The target was a HEPN domain-containing protein from Synechococcales, possibly a single domain of a larger chain. The binder, a nanobody, sat on a site formed by hydrophobic helix side chains, neighboring loops and the end of the target chain. All structures and binding effects described here were computed, and none was measured.

Target sequence: MQGQGFHAQACYLAAQAAEKALKALVVATGVTPPHSHSLERLMELLDRQGLNVEPLRELRLKALTRMSSQTRYPQGDEAPADLFDAHDSEPALETATSVVGLATALLAG

Starting nanobody: QVQLVESGGGLVQAGGTLKLSCAASGSSITFNLRAWYRQAPGKQRELVASILGRSGTNYADSVKGRFTISKDNAENTLYLRMNSLKPEDTAVYYCKANSLEGPRVNSYWGQGTQVTVSS

The predicted pose of the binder on its target:
């Protein structure tokens, strides 16, 4: 089994999951989501729709947003797996889990 | 010590109108989602209407066009205006509110108010 890209893939999927969760909330507030990958911009839009976003402000959304871009594009001859490790993927998964959990709880109910 | 208290229920003839209110008291909590649920005898509790944030409304198909959810943030009060009432709208109506408190979503429920629609 090749050990390529586990941490990079985790970062990418975490960023995608958080983005989709915040966009689902934006739709639920009655607004068309922008074509933005910025989790912070999505949070700011939710704030303008009247949601209390303070728990989201405490999360490292900028770092996660950057991982969506950096995991998708080759950096010279290095594969993404060589650029990411557990110090990247563990916080990314934590942040995404928090965002998805908050969004899911608000949408479910 | 958040408390949700419903009012405005009662007996009304089919075709009539009622306006339910749900006042929140206790602490100053910002609610992200507020909703009305109802439970008829022998049935499961069902979502009637919800509002997410300022204006993100959602309605059960059975009440679309007849019911309107709204809120007054200055008085921390949620409303349900029910028009063209039908006997099948007879139920106990519950107010629900959700808030984000740290990493958790907390839910609060009122005790309910009876709505009875006679034919």
């Amino acid at each position: 089994m090749q050990g390529q890209g586990f941490h990079a893939q985790a970062c990418y999927l975490a960023a995608q999951a958080a983005e989709k969760a915040l966009k689902a909330l934006v739709v639920a507030t009655g607004v068309t989501p922008p074509h933005s990958h910025s989790l912070e911009r999505l949070m700011e839009l939710l704030d303008r729709q009247g949601l209390n976003v303070e728990p989201l402000r405490e999360l490292r959304l900028k770092a996660l947003t950057r991982m969506s871009s950096q995991t998708r594009y080759p950096q010279g001859d290095e594969a993404p797996a060589d650029l990411f490790d557990a110090h990247d993927s563990e916080p990314a998964l934590e942040t995404a889990t928090s965002v998805v959990g908050l969004a899911t709880a608000l949408l479910a109910g | 010590q958040v408390q949700l208290v419903e009012s405005g229920g009662g007996l009304v003839q089919a075709g009539g109108t009622l306006k339910l209110s749900c006042a929140a008291s206790g602490s100053s909590i910002t609610f992200n989602l507020r909703a009305w649920y109802r439970q008829a005898p022998g049935k499961q509790r069902e979502l009637v209407a919800s509002i997410l944030g300022r204006s993100g409304t959602n309605y059960a198909d059975s009440v679309k066009g007849r019911f309107t959810i709204s809120k007054d943030n200055a008085e921390n009060t949620l409303y349900l205006r029910m028009n063209s009432l039908k006997p099948e709208d007879t139920a106990v109506y519950y107010c629900k509110a959700n808030s984000l408190e740290g990493p958790r979503v907390n839910s609060y429920w009122g005790q309910g108010t009876q709505v009875t629609v006679s034919s």

Numbering runs sequentially along each chain and follows no antibody scheme. Substitutions always refer to the nanobody, which served in its starting form as the first lead.

## Variant 1

The substitutions were N to I at position 32, G to R at 53 and G to T at 56. N32 had packed against target L51, N52 and L106 and hydrogen-bonded to the N52 backbone, while both glycines only grazed the target. The calculation strongly disfavored the variant and gave no reliable pose. Isoleucine lacks a hydrogen-bonding side chain, and replacing glycines may have strained CDR2.

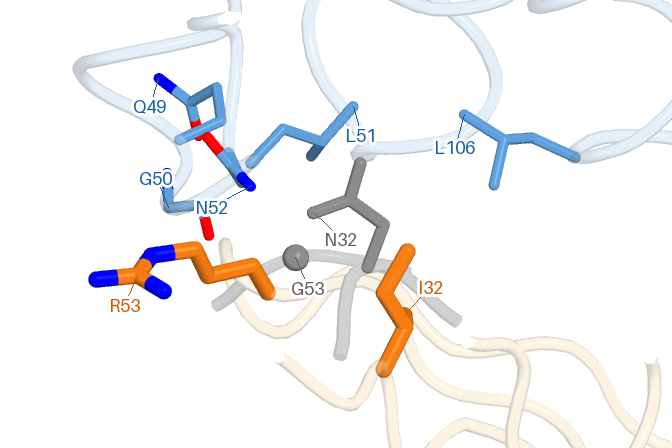
N32I and G53R overlaid on the lead's pose near target Q49, L51, N52 and L106, with old side chains gray, new ones orange and target residues blue. In every panel, a dashed line is a polar contact in that particular model; the discussion ignores those that don't recur across predictions.

## Variant 2

G became N at position 53, and L became T at 100. G53 had brushed target Q49, G50 and L51, and L100 had rested on target P55, L102 and L106. This pair was disfavored, and its placement was uncertain. Small, polar threonine may have suited that hydrophobic patch poorly.

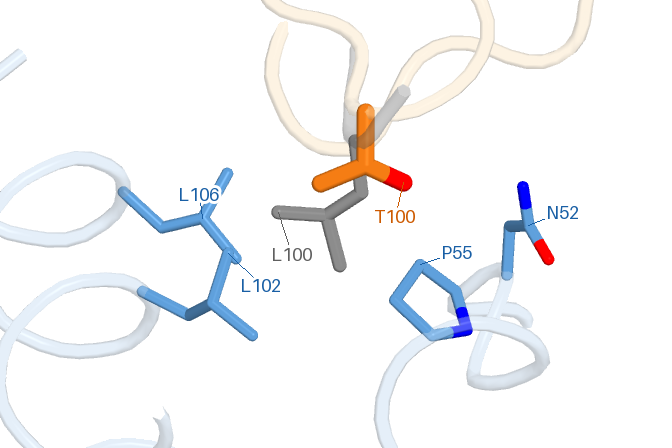
L100T overlaid on the lead's pose beside target P55, L102 and L106.

## Variant 3

Next came L to I at position 33, G to E at 56 and L to S at 100. The old residues had touched target G109, the A28–G30 stretch (lightly) and the hydrophobic patch, respectively. The calculation heavily disfavored them, with no dependable pose. Serine probably covered the patch poorly, though the other changes could have contributed.

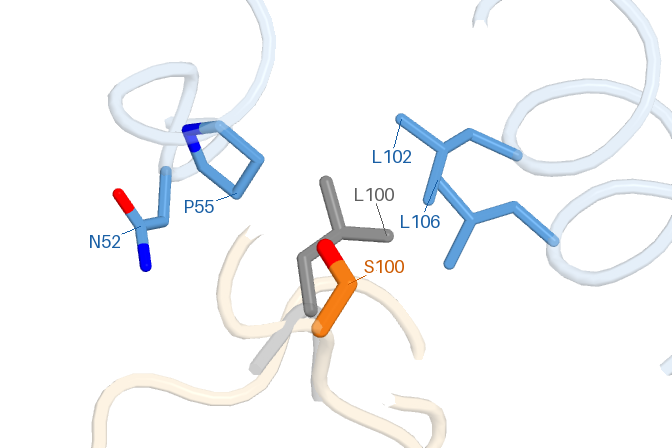
L100S overlaid on the lead's pose near target P55, L102 and L106.

## Variant 4

This variant carried T to Y at position 30, L to V at 100 and P to F at 103. T30 had touched target N52, L100 had covered the patch, and P103 had scarcely reached target L102. It was favored by the calculation and became the current lead.

Y30 packed along target G50, L51 and N52 and hydrogen-bonded to the G50 backbone. V100 kept leucine's partners, and F103 spread across target P55, L56, L59, S98 and L102. Elsewhere, binder N98 gained a bond to the target's G109 backbone, while binder V105 lost target L102. The two rings plausibly buried more surface, but no substitution was tested alone.

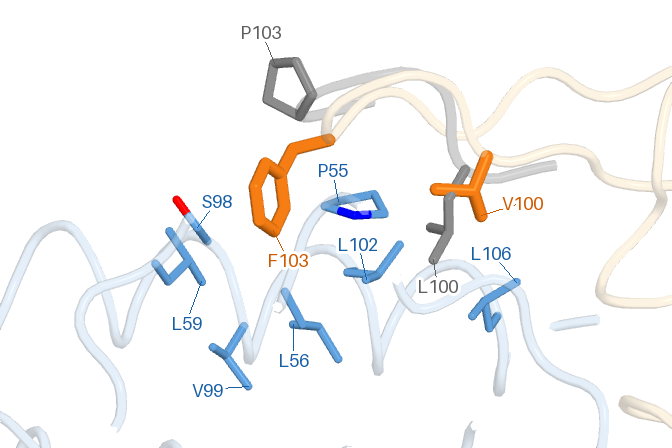
L100V and P103F against target P55, L56, L59, S98, L102 and L106.

## Variant 5

Y was changed to R at position 30, S to V at 55 and F to N at 103. Y30 had lain along target G50–N52, S55 had grazed target T29, and F103 had covered the surface around target L102. The result was strongly disfavored, without a trustworthy pose. Losing both rings was a likely cause.

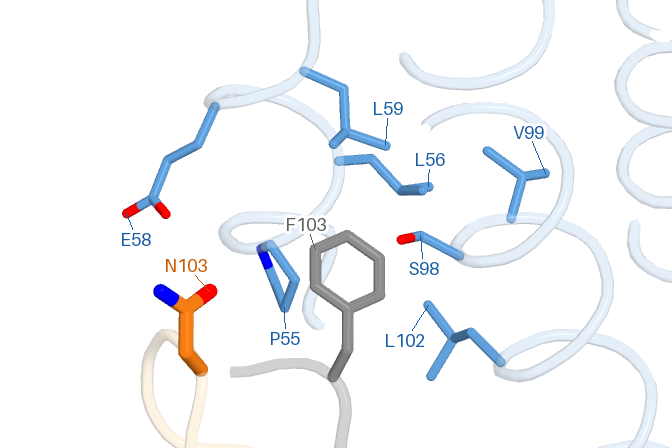
F103N overlaid on the lead's pose near target P55, L59 and L102.

## Variant 6

The changes were L to E at position 33, L to K at 52 and R to H at 54. L33 had touched target G109, and L52 had packed against target A28, T29 and L51. R54 had hydrogen-bonded to the backbones of target R48 and Q49. The calculation disfavored this set by a wide margin and could not place it confidently. A charge at 52 may have been costly among nonpolar neighbors.

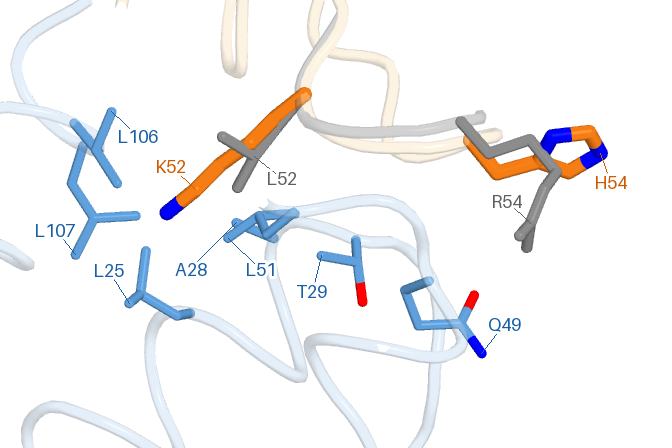
L52K and R54H overlaid on the lead's pose near target A28, T29, Q49 and L51.

## Variant 7

Here Y became S at position 30, S became R at 55, and F became I at 103. The rings had packed on target G50–N52 and around target L102, while S55 had skimmed target T29. The variant was disfavored. S30 hardly reached target N52, R55 still only skimmed T29, and I103 packed on target S98 alone. Hydrophobicity without a ring's reach seemed insufficient at 103.

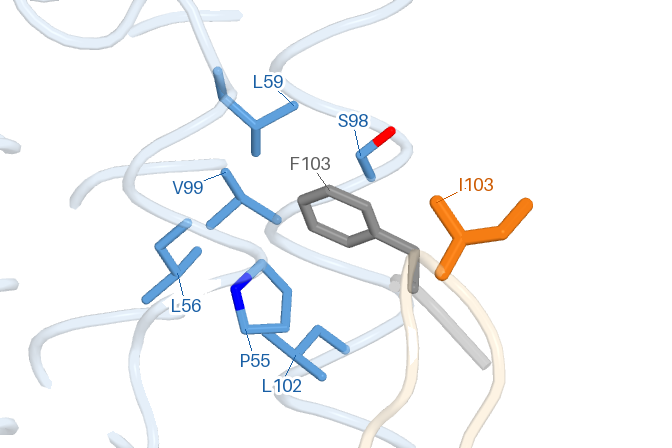
F103I beside target P55, L59, S98 and L102.

## Variant 8

This set comprised L to V at position 52, R to T at 54 and G to D at 102. L52 had met target A28, T29 and L51, R54 had bonded to target R48 and Q49, and G102 had brushed target P55. The calculation strongly disfavored it, leaving the pose unresolved. Shorter side chains in CDR2 may have fallen short of their partners.

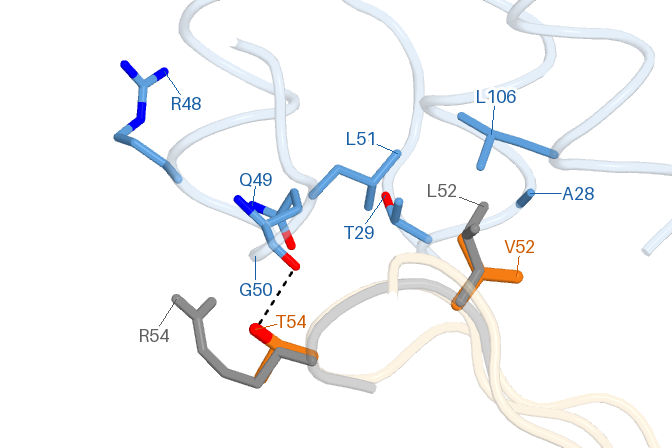
L52V and R54T near target A28, T29, R48, Q49 and L51.

## Variant 9

The same positions, with the same starting contacts, received L to N at 52, R to Q at 54 and G to L at 102. This combination was heavily disfavored and yielded no credible pose. Asparagine's polar amide was probably a poor substitute for leucine's packing, though its effect was not separated.

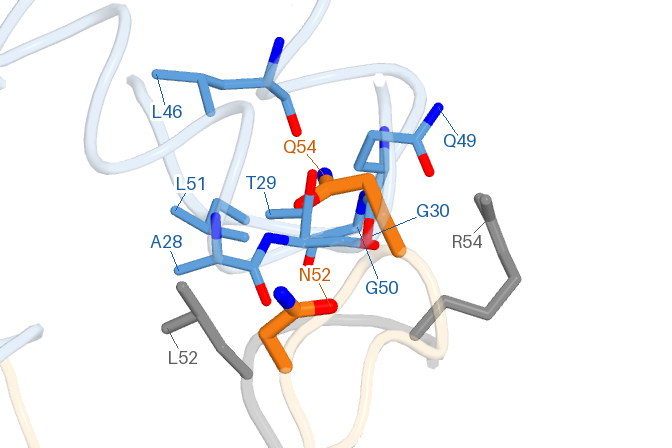
L52N and R54Q overlaid on the lead's pose near target A28, T29, Q49 and L51.

## Variant 10

S was replaced by Y at position 55, G by L at 56 and G by V at 102. The first two had lightly touched target T29 or its neighbors, and the third target P55. The calculation sharply disfavored the variant, whose placement was unreliable. Light contact evidently did not guarantee room for bulk, and glycine's flexibility may have mattered.

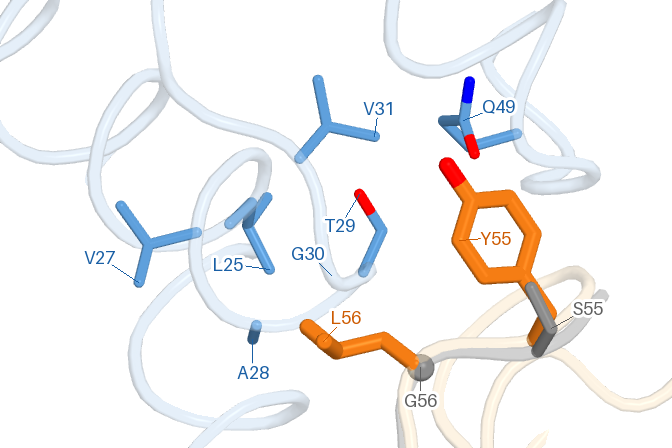
S55Y and G56L overlaid on the lead's pose near target A28, T29 and G30.

## Variant 11

The substitutions were R to A at position 54, which had bonded to target R48 and Q49, and G to V at 102, which had grazed target P55. They were disfavored by the calculation.

A54 kept only the backbone-to-backbone bond with Q49. V102 packed on target P55 and E58, and binder L52 reached target L106. However, binder F103 lost target P55 and L59, and binder N98 lost its bond to target G109. The new contacts apparently did not repay the losses.

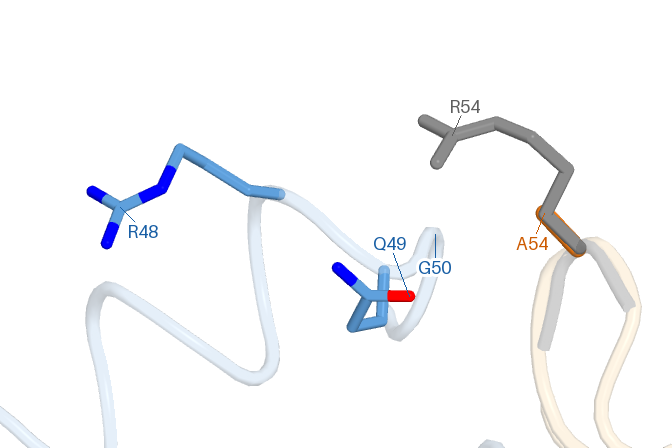
R54A beside target R48, Q49 and G50.

## Variant 12

L became S at position 33, and V returned to L at 100. L33 had packed on target G109, and V100 on target P55, L102 and L106. The calculation favored the pair, making it the current lead. S33 only brushed target L106, while L100 packed on target N52, P55 and L102. Leucine's extra length may have helped, but the contacts did not clearly explain the gain.

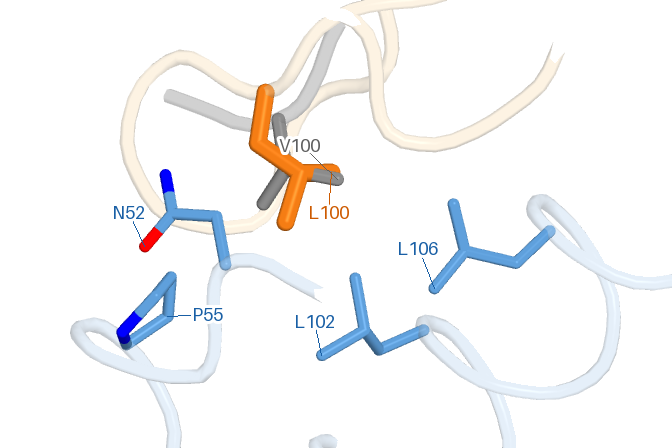
V100L among target N52, P55, L102 and L106.

## Variant 13

This variant combined G to S at position 56, L to Y at 100 and F to G at 103. G56 had skimmed target A28–G30, while L100 and F103 had shared target P55 and L102. It was strongly disfavored.

S56 bonded to the target's A28 backbone, and Y100 bonded through its own backbone to target N52 and packed on P55, L56 and L102. G103, however, only grazed target P55. Losing the phenyl ring plausibly outweighed the added hydrogen bonds.

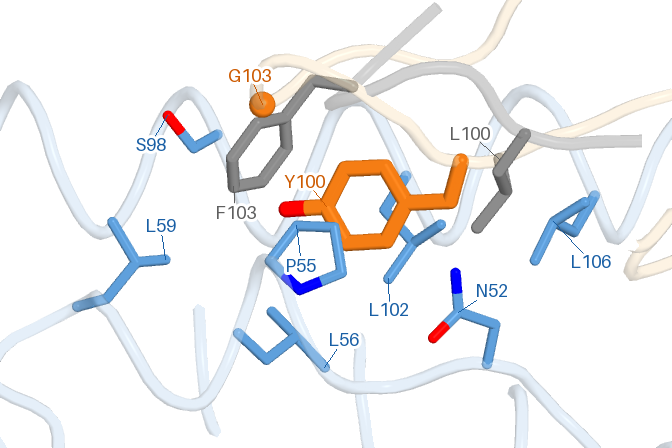
L100Y and F103G near target N52, P55, L56, L59 and L102.

## Variant 14

The changes were R to K at position 34, N to K at 98 and R to L at 104. Only N98 had made steady contact, bonding to the target's G109 backbone. The calculation was essentially indifferent, so the lead stayed. K98 bonded to the backbones of target A105, A108 and G109, while K34 and L104 made no lasting contact. Binder Y37 gained packing on G109 as binder K96 lost it. The extra bonds may only have offset lysine's cost of shedding water.

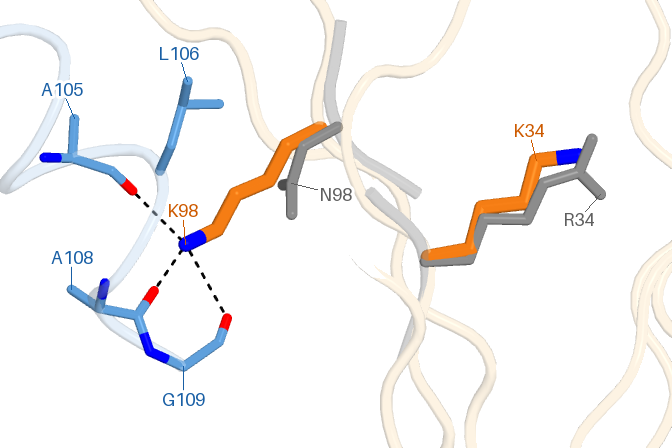
N98K and R34K, shown with target A105, L106, A108 and G109.

## Variant 15

Y became F at position 30, N became H at 32, and R became L at 54. These residues had hydrogen-bonded to the target backbone at G50, at N52, and at R48 and Q49, respectively. The calculation strongly disfavored the variant and found no convincing pose. Removing or altering three polar groups probably loosened the hold on this stretch.

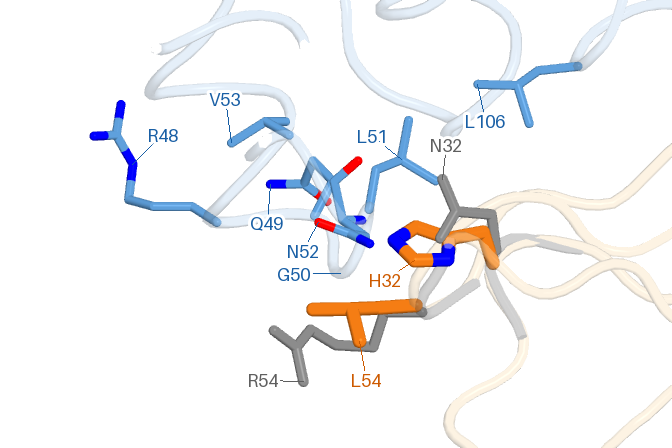
N32H and R54L overlaid on the lead's pose along target R48–N52.

## Variant 16

The substitutions were L to M at position 52, N to K at 98 and R to L at 104. L52 had packed on target A28, T29 and L51, N98 had bonded to target G109, and R104 had lacked a steady partner. Favored by the calculation, this variant became the current lead.

M52 kept leucine's partners and added target L106 and L107. K98 bonded to the backbones of target A105, L106 and A108, and L104 again made no steady contact. Binder L100 regained target L106, while binder K96 lost its packing on target G109. Variant 14 shared the changes at 98 and 104, which points to methionine's longer, flexible reach, although that variant also differed at 34.

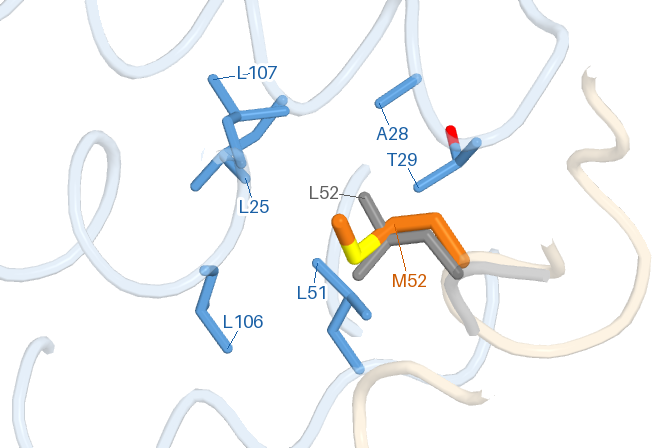
L52M among target A28, T29, L51, L106 and L107.

## What the predictions favor

Variant 16 was the best design overall, carrying Y30, S33, M52, K98, F103 and L104 as its changes. The calculation strongly favored it over the start, with moderate confidence in the modelled interface.

Final nanobody: QVQLVESGGGLVQAGGTLKLSCAASGSSIYFNSRAWYRQAPGKQRELVASIMGRSGTNYADSVKGRFTISKDNAENTLYLRMNSLKPEDTAVYYCKAKSLEGFLVNSYWGQGTQVTVSS

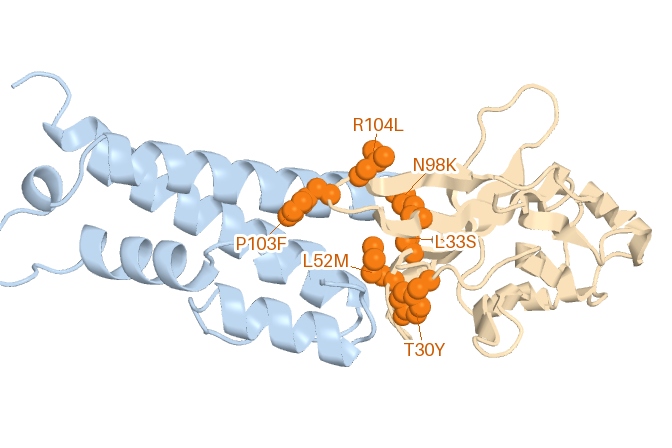
The final complex, with the target pale blue, the binder pale orange and side chains that differ from the start as orange spheres.

The predictions favored hydrophobic packing bordered by hydrogen bonds to the target backbone. The packing came from a long nonpolar side chain at binder position 52, leucine at 100 and an aromatic ring at 103, with V105 against target A105 and L106. Binder Y30, N32 and R54 supplied bonds along target R48–N52, while binder K96 and K98 engaged the target's final residues and Y37 packed on its G109.

The predictions argued against short or polar residues at 52, small polar ones at 100, losing the rings at 30 and 103, and replacing N32, R54 or the glycines at 53, 56 and 102. Because every variant combined substitutions, these preferences remain inferences.